The target is an HRDC domain-containing protein from the Chryseobacterium group, possibly a single domain of it.

Target sequence: MKVKILKVRITDEHLLSDQKLVDEFLLNHEICNVNSSFVYEENYWSACVYYEDKKKKEDTLSTTLNEPKAQKYSVEDQELNTDEIKILESLKLWRSEKAKEQNLPVYFIATNKELSSIAKFKPFKKEELQEIKGFGKFKIEHYGSEIIEILEQI

Starting minibinder sequence: DPALVNAMADLIRIDGLGESTYRNEFSRFRDGLPDEGIPMSEARMRFEFRRQWDAAAAEYRRRQQ

A model of the two together, with the target as the first chain:
Amino acid sequence: MKVKILKVRITDEHLLSDQKLVDEFLLNHEICNVNSSFVYEENYWSACVYYEDKKKKEDTLSTTLNEPKAQKYSVEDQELNTDEIKILESLKLWRSEKAKEQNLPVYFIATNKELSSIAKFKPFKKEELQEIKGFGKFKIEHYGSEIIEILEQI
Amino acid sequence: DPALVNAMADLIRIDGLGESTYRNEFSRFRDGLPDEGIPMSEARMRFEFRRQWDAAAAEYRRRQQ
Repeated sequence: MKVKILKVRITDEHLLSDQKLVDEFLLNHEICNVNSSFVYEENYWSACVYYEDKKKKEDTLSTTLNEPKAQKYSVEDQELNTDEIKILESLKLWRSEKAKEQNLPVYFIATNKELSSIAKFKPFKKEELQEIKGFGKFKIEHYGSEIIEILEQI
Repeated sequence: DPALVNAMADLIRIDGLGESTYRNEFSRFRDGLPDEGIPMSEARMRFEFRRQWDAAAAEYRRRQQ
């Protein structure tokens, strides 16, 4: 187990670059634990990251081409038209009621991106929800039928 | 939070205890954070989610016994 101390300065000039360095470190290593503390005298976050190096995969280098996986549908920075906004608002109401009923955070039911993607994609049946980024078998099984019912009633 | 731990343990049972499920659920957690106030650092987001995930994974394993 190794330890790395990372510094995130919160000034406008450094915040994005320092966050990017932390992000790269976290993505490139197996993280065991993180302790962070704000150093108010110098206005930065100090993160003590406990990690292990990723093992190099023992690999006969395959000459097989790696094909990219088909991307699931996701709405990113796209505008919704009036009909799509109506659908989204109905889905948000359902999400809020479901979250309250189950005592769960709303994001666990569905994120805003997921609901927006559903509003634009307009699945006809619950099996089509597997095309939505973030929707796995659990979400389809537990929420899929209710989502389709809402879409049918609009 | 016991409701979330239980629900995430069920998610792990259905979707699998693996890196792709972890990454997907972390991304959903990050997307669900509020836009207002002082932003939480990436390191803090990973710490908070990892703690939640480990509790759910432990509950999932307990149920398998």

All structures and binding effects described here are computed predictions, not experimental measurements.

## Round 1

D15I/N24W/R28H is predicted to be severely damaging, and no reliable complex is modelled. In the parent sequence, binder D15 hydrogen-bonds to the target backbone at K137 and F138, N24 to that of G134, and R28 to that of Y107 and F108. R28 also forms a salt bridge with target E114. Isoleucine's side chain cannot hydrogen-bond and histidine lacks arginine's reach, but the individual effects cannot be separated.

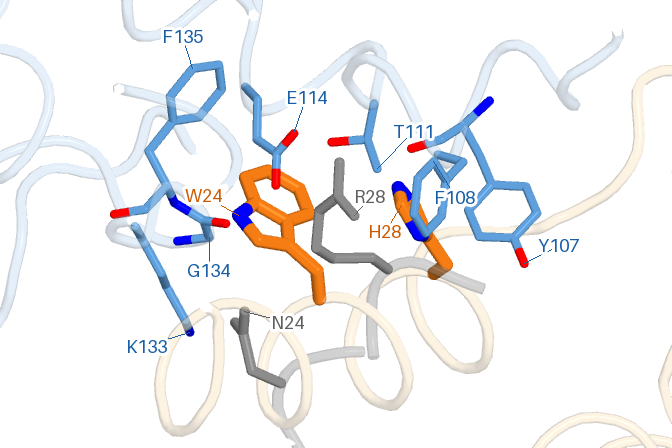
R28H and N24W overlaid on the parent pose near target Y107, F108, E114 and G134, with old side chains gray, new ones orange and target residues blue. These views use one predicted model apiece and draw its polar contacts as dashes; some don't hold up in repeat predictions, and the text doesn't count them.

## Round 2

With F29H/R46I, predicted affinity decreases sharply and the binder's placement becomes uncertain. Binder F29, in helix 2, rests against target Y107, whereas R46 only grazes target L27. A smaller, more polar ring may suit Y107 poorly, although R46I could also contribute.

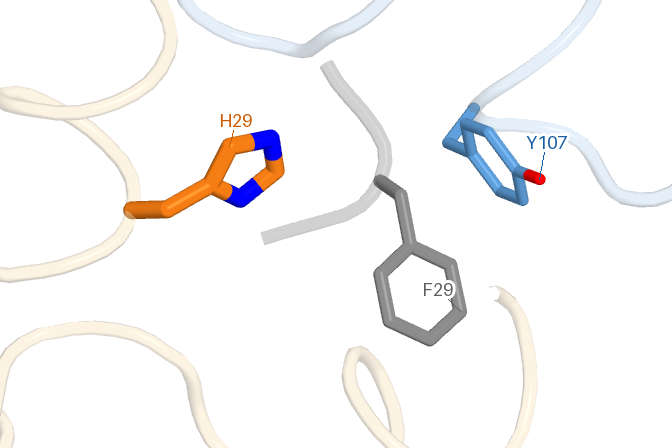
F29H overlaid on the parent pose beside target Y107.

## Round 3

N24R makes computed binding go up and enters the parent sequence. This helix 2 residue exchanges a backbone hydrogen bond for packing against target G134. The binder shifts, and its E25 loses a salt bridge with target K139. A long side chain may lie well over exposed glycine backbone, but the contacts do not fully explain the gain.

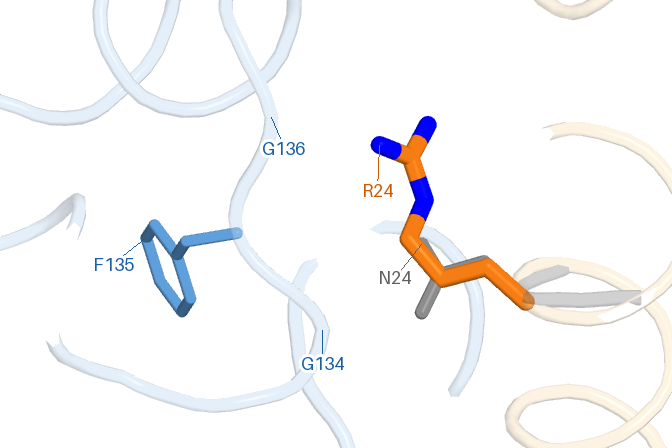
N24R near target G134, F135 and G136.

## Round 4

D1E/G32D is predicted to be damaging and is discarded. Binder residue 1 loses its faint contact with target N103. In helix 2, D32 presses against target Y107, which glycine scarcely reached, and the binder moves. A carboxylate may be a poor neighbour for this ring.

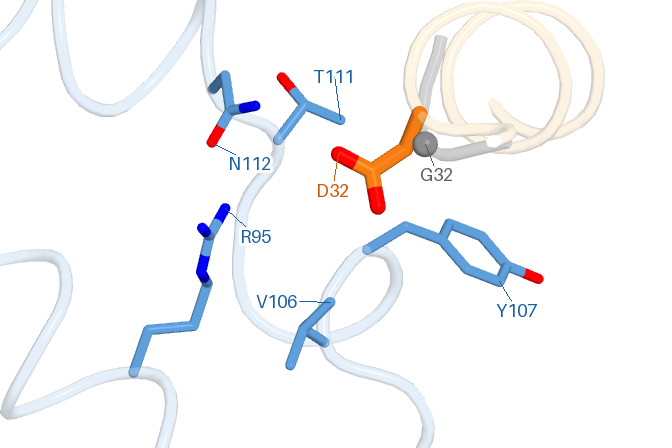
G32D near target V106, Y107 and N112.

## Round 5

Predicted affinity increases with L4F/M8F/A43D, and all three mutations are carried forward. The helix 1 phenylalanines keep their predecessors' target partners: L104, P105 and F108 for position 4, and F108 for position 8. Larger rings plausibly cover this hydrophobic patch better. In helix 3, previously unengaged position 43 now hydrogen-bonds to the backbone of target S36.

As the binder settles differently, its D35 gains a backbone hydrogen bond with target N112, and its R28 trades packing on target T111 for Y107. No single mutation can be credited.

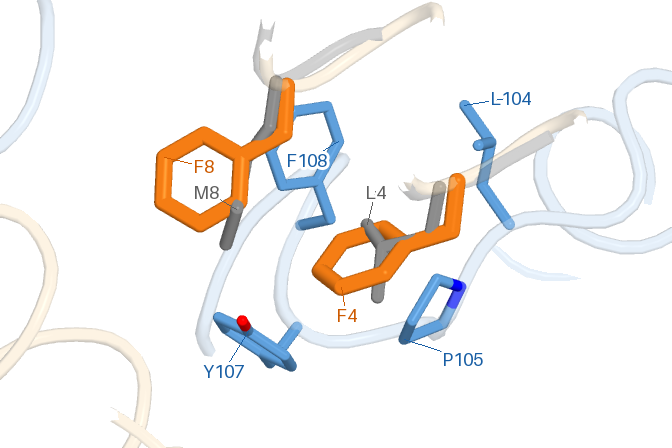
L4F and M8F beside target L104, P105, Y107 and F108.

## Round 6

Computed binding goes down with L11M, so the parent sequence stands. Methionine, like leucine, reaches from helix 1 to target F108 and F138, but the binder repositions. Its D35 stops hydrogen-bonding to target N112, and its R28 moves from target Y107 to T111. These changes may outweigh a hydrogen bond gained between binder Q52 and target Y107.

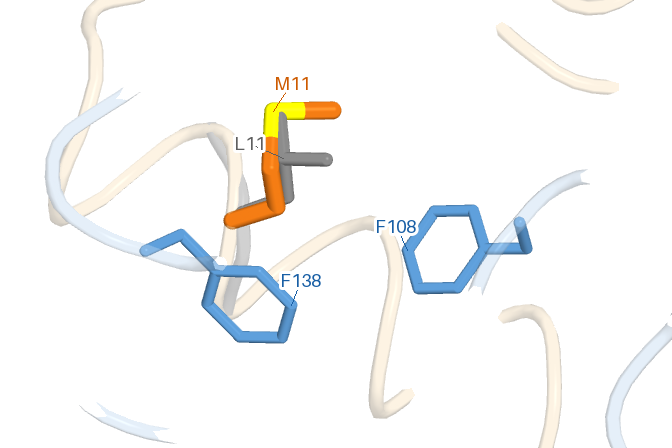
L11M with target F108 and F138.

## Round 7

A3Q/S41D is predicted to be tolerated, but brings no clear benefit and is not kept. Binder position 3 only brushes target Q102, N103 and L104 with either side chain. Loop position 41 has no lasting target contact before or after.

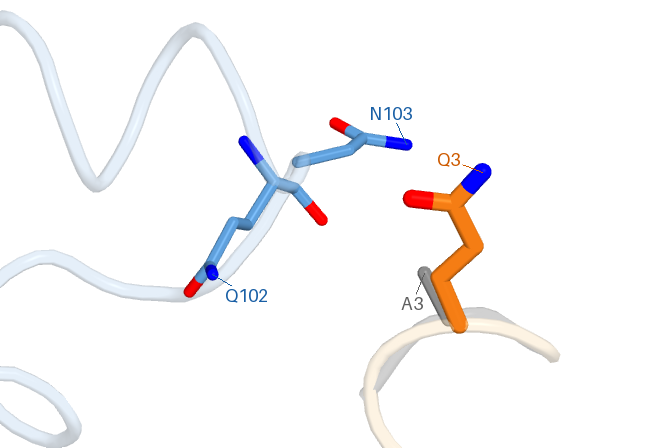
A3Q near target Q102 and N103.

## Round 8

For D1N/R28K, predicted affinity decreases. Binder residue 1 still hydrogen-bonds to target N103, now through that residue's backbone. Binder K28 lies against target T111 and K139, but loses both the E114 salt bridge and the backbone hydrogen bonds to Y107 and F108. Its positive charge remains close to that of K139. This suggests that the site needs arginine's branched hydrogen-bond donors as well as its charge.

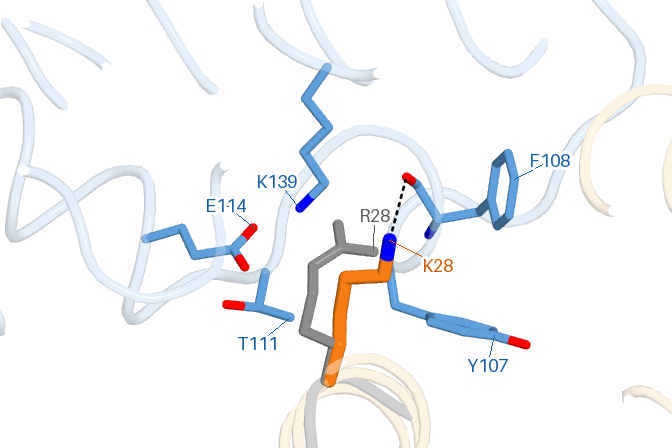
R28K among target Y107, F108, T111, E114 and K139.

## Round 9

L11M/L17A/G18D is predicted to be damaging and is set aside. Binder M11 keeps target F138 but loses F108, while loop positions 17 and 18 remain unengaged. As in round 6, the binder shifts and its D35 loses hydrogen bonding to target N112, a possible cause of both declines.

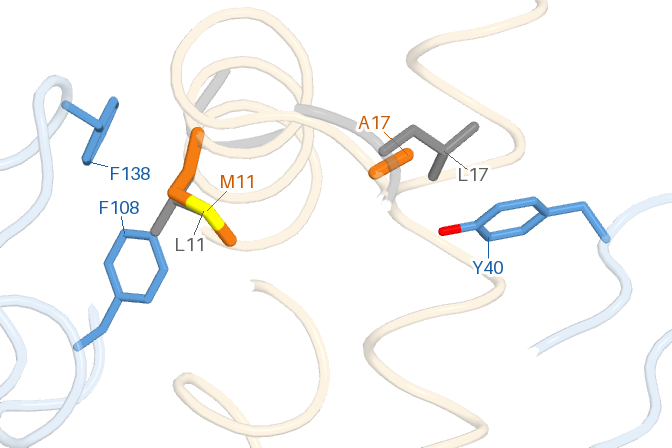
L11M and L17A with target Y40, F108 and F138.

## Round 10

L11M/P34E is predicted to be advantageous and gives the new parent sequence. Binder M11 contacts target F108 and F138, as leucine did. Binder D31 gains packing on target T111, and this time D35 stays on target N112.

The variant differs from that of round 6 only by P34E, so this mutation helps in the presence of M11. Neither proline nor glutamate at 34 steadily contacts the target. The effect is presumably indirect, perhaps because removing proline relaxes helix 2 next to D35.

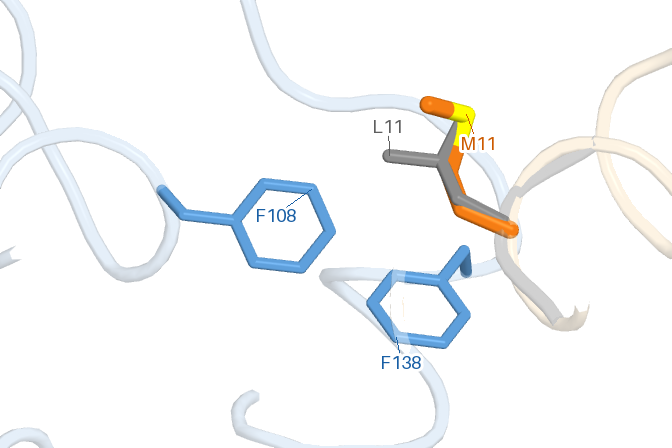
L11M beside target F108 and F138.

## Round 11

F4Y/D10E/E36R leaves computed binding essentially unchanged and is not adopted. Binder Y4 keeps target P105 and F108, loses L104, and gains packing and a hydrogen bond with Y107. Binder E10 reaches target F138 more fully than aspartate did, while position 36 loses a marginal contact with target V106. Gains and losses may cancel.

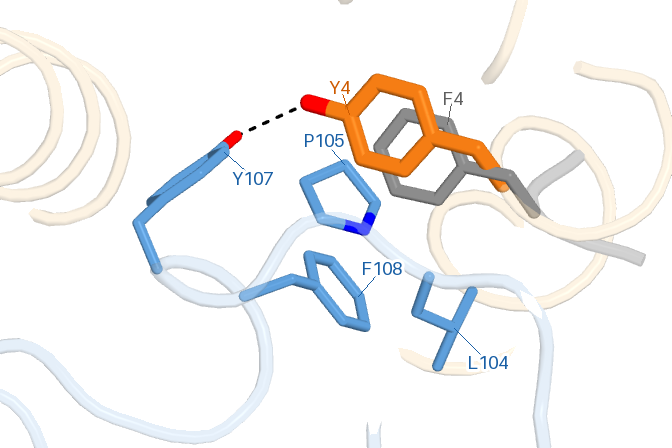
F4Y with target L104, P105, Y107 and F108.

## Round 12

I38V is predicted to be tolerated, and the parent sequence is retained. Although the binder moves, neither side chain at this loop position makes a persistent target contact, consistent with the neutral result.

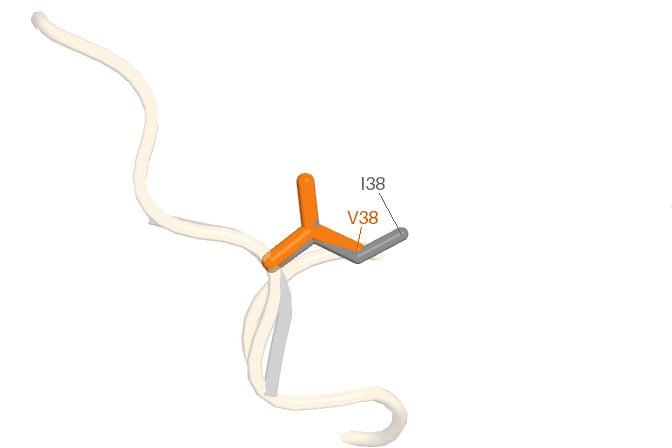
I38V, with no target residue close enough to be drawn.

## Round 13

Computed binding goes down steeply with D31L/D35L/R44M. In helix 2, binder L31 still touches target T111 but forfeits the salt bridge with K113. Binder L35 cannot hydrogen-bond to the backbone of target N112 and only skims R95, V106 and N112. Position 44 is unengaged either way. The likeliest cause is the loss of polar partners for this part of the target.

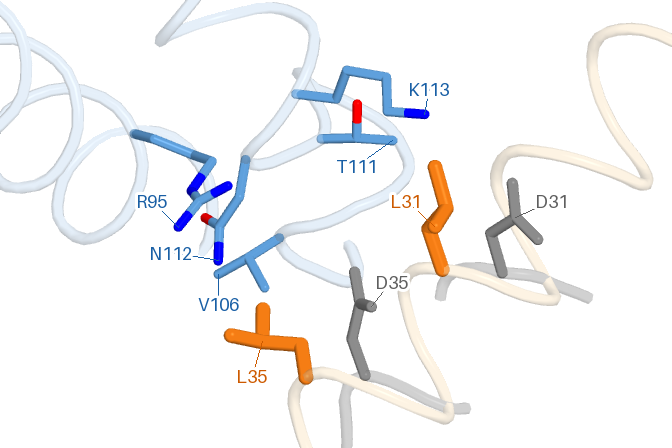
D31L and D35L near target R95, V106, T111, N112 and K113.

## Round 14

F4I/R28Y/S41Y causes a large decrease in predicted affinity, with no dependable binding arrangement. Tyrosine cannot reproduce binder R28's salt bridge to target E114, and isoleucine removes the ring lying on target L104, P105 and F108. Binder S41 had no steady contact to lose. Rounds 1 and 8 also cast suspicion on replacing R28, though none of these rounds tests it alone.

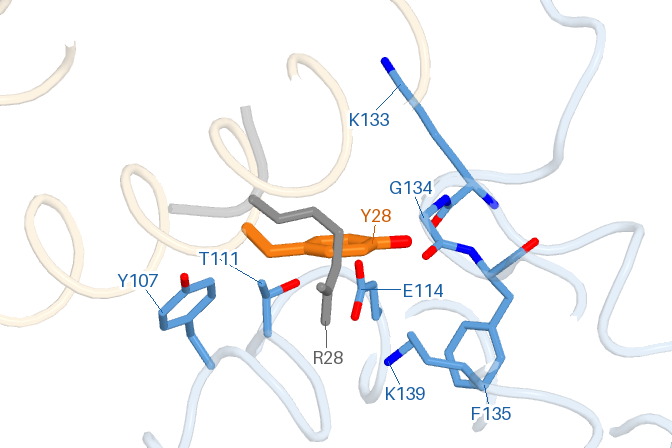
R28Y overlaid on the parent pose near target Y107, E114, G134 and K139.

## Round 15

Predicted affinity decreases with D1S/F4L/R24N, which restores the starting residues at 4 and 24. Binder S1 loses the hydrogen bond to target N103, L4 keeps the same partners as phenylalanine, and N24 hardly reaches target G134. Binder M11 and R28 lose packing on target F108 and Y107, respectively. The salt bridge from binder E25 to target K139 returns but evidently does not compensate.

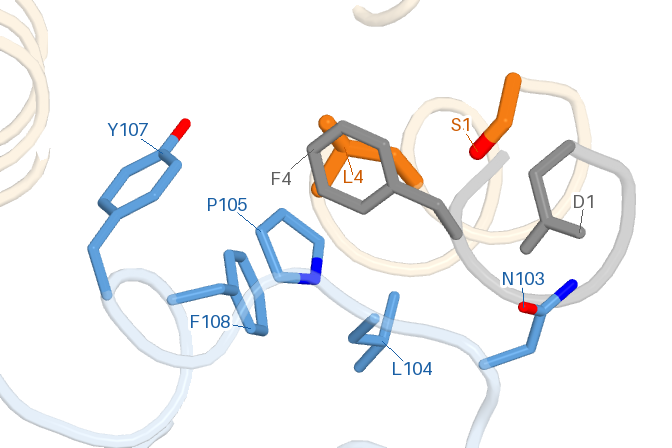
F4L and D1S near target N103, L104, P105, Y107 and F108.

## Round 16

D10S/P39L/S41Q is predicted to be strongly damaging. Binder P39 rests on W45 in a target strand, and leucine loses that contact. Binder S10 packs against target F138, position 41 stays unengaged, and the shifted binder loses the hydrogen bond from D1 to target N103. Proline may both shape the loop and fit the tryptophan ring, although its role is not isolated.

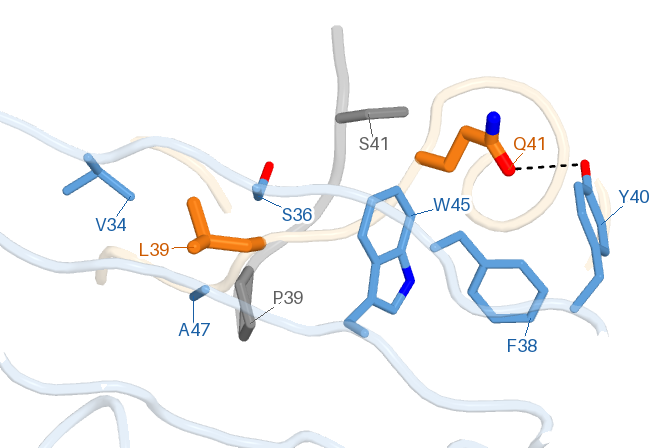
P39L and S41Q near target V34, S36, F38, Y40 and W45.

## Final design

The best design is the round 10 variant, L4F/M8F/L11M/N24R/P34E/A43D relative to the start. Its predicted affinity is far higher, and its interface is modelled with confidence.

Final sequence: DPAFVNAFADMIRIDGLGESTYRREFSRFRDGLEDEGIPMSEDRMRFEFRRQWDAAAAEYRRRQQ

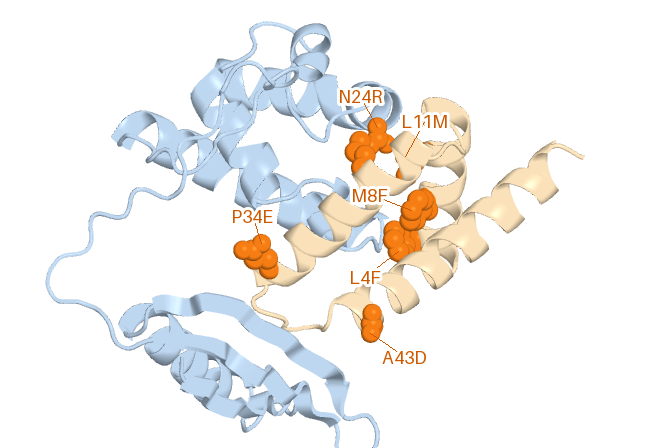
The final complex, with the target pale blue, the binder pale orange and side chains that differ from the start as orange spheres.

The predictions favor a hydrophobic face on binder helix 1, with positions 4, 7, 8, 11 and 14 covering target L104, P105, F108 and F138. The best design has aromatic rings at 4 and 8. Methionine at 11 is favored only alongside P34E.

Beside this face, the predictions favor specific polar partners. Binder R28 bonds to target E114 and the backbone of Y107 and F108, and every variant replacing it fares worse. Binder D31 pairs with target K113, while D35 and D15 engage the target backbone at N112 and at K137 and F138. Arginine is preferred to asparagine at binder position 24, over target G134. Binder F29 on target Y107, P39 on target W45 and D1 at target N103 complete the interface.

The modelled results argue against hydrophobic replacements for the contacting aspartates, lysine as a substitute for R28, and removal of F29 or P39. They also discourage an acid at binder position 32, next to target Y107. Each of these cautions rests on combined mutations, so the responsible residue is inferred.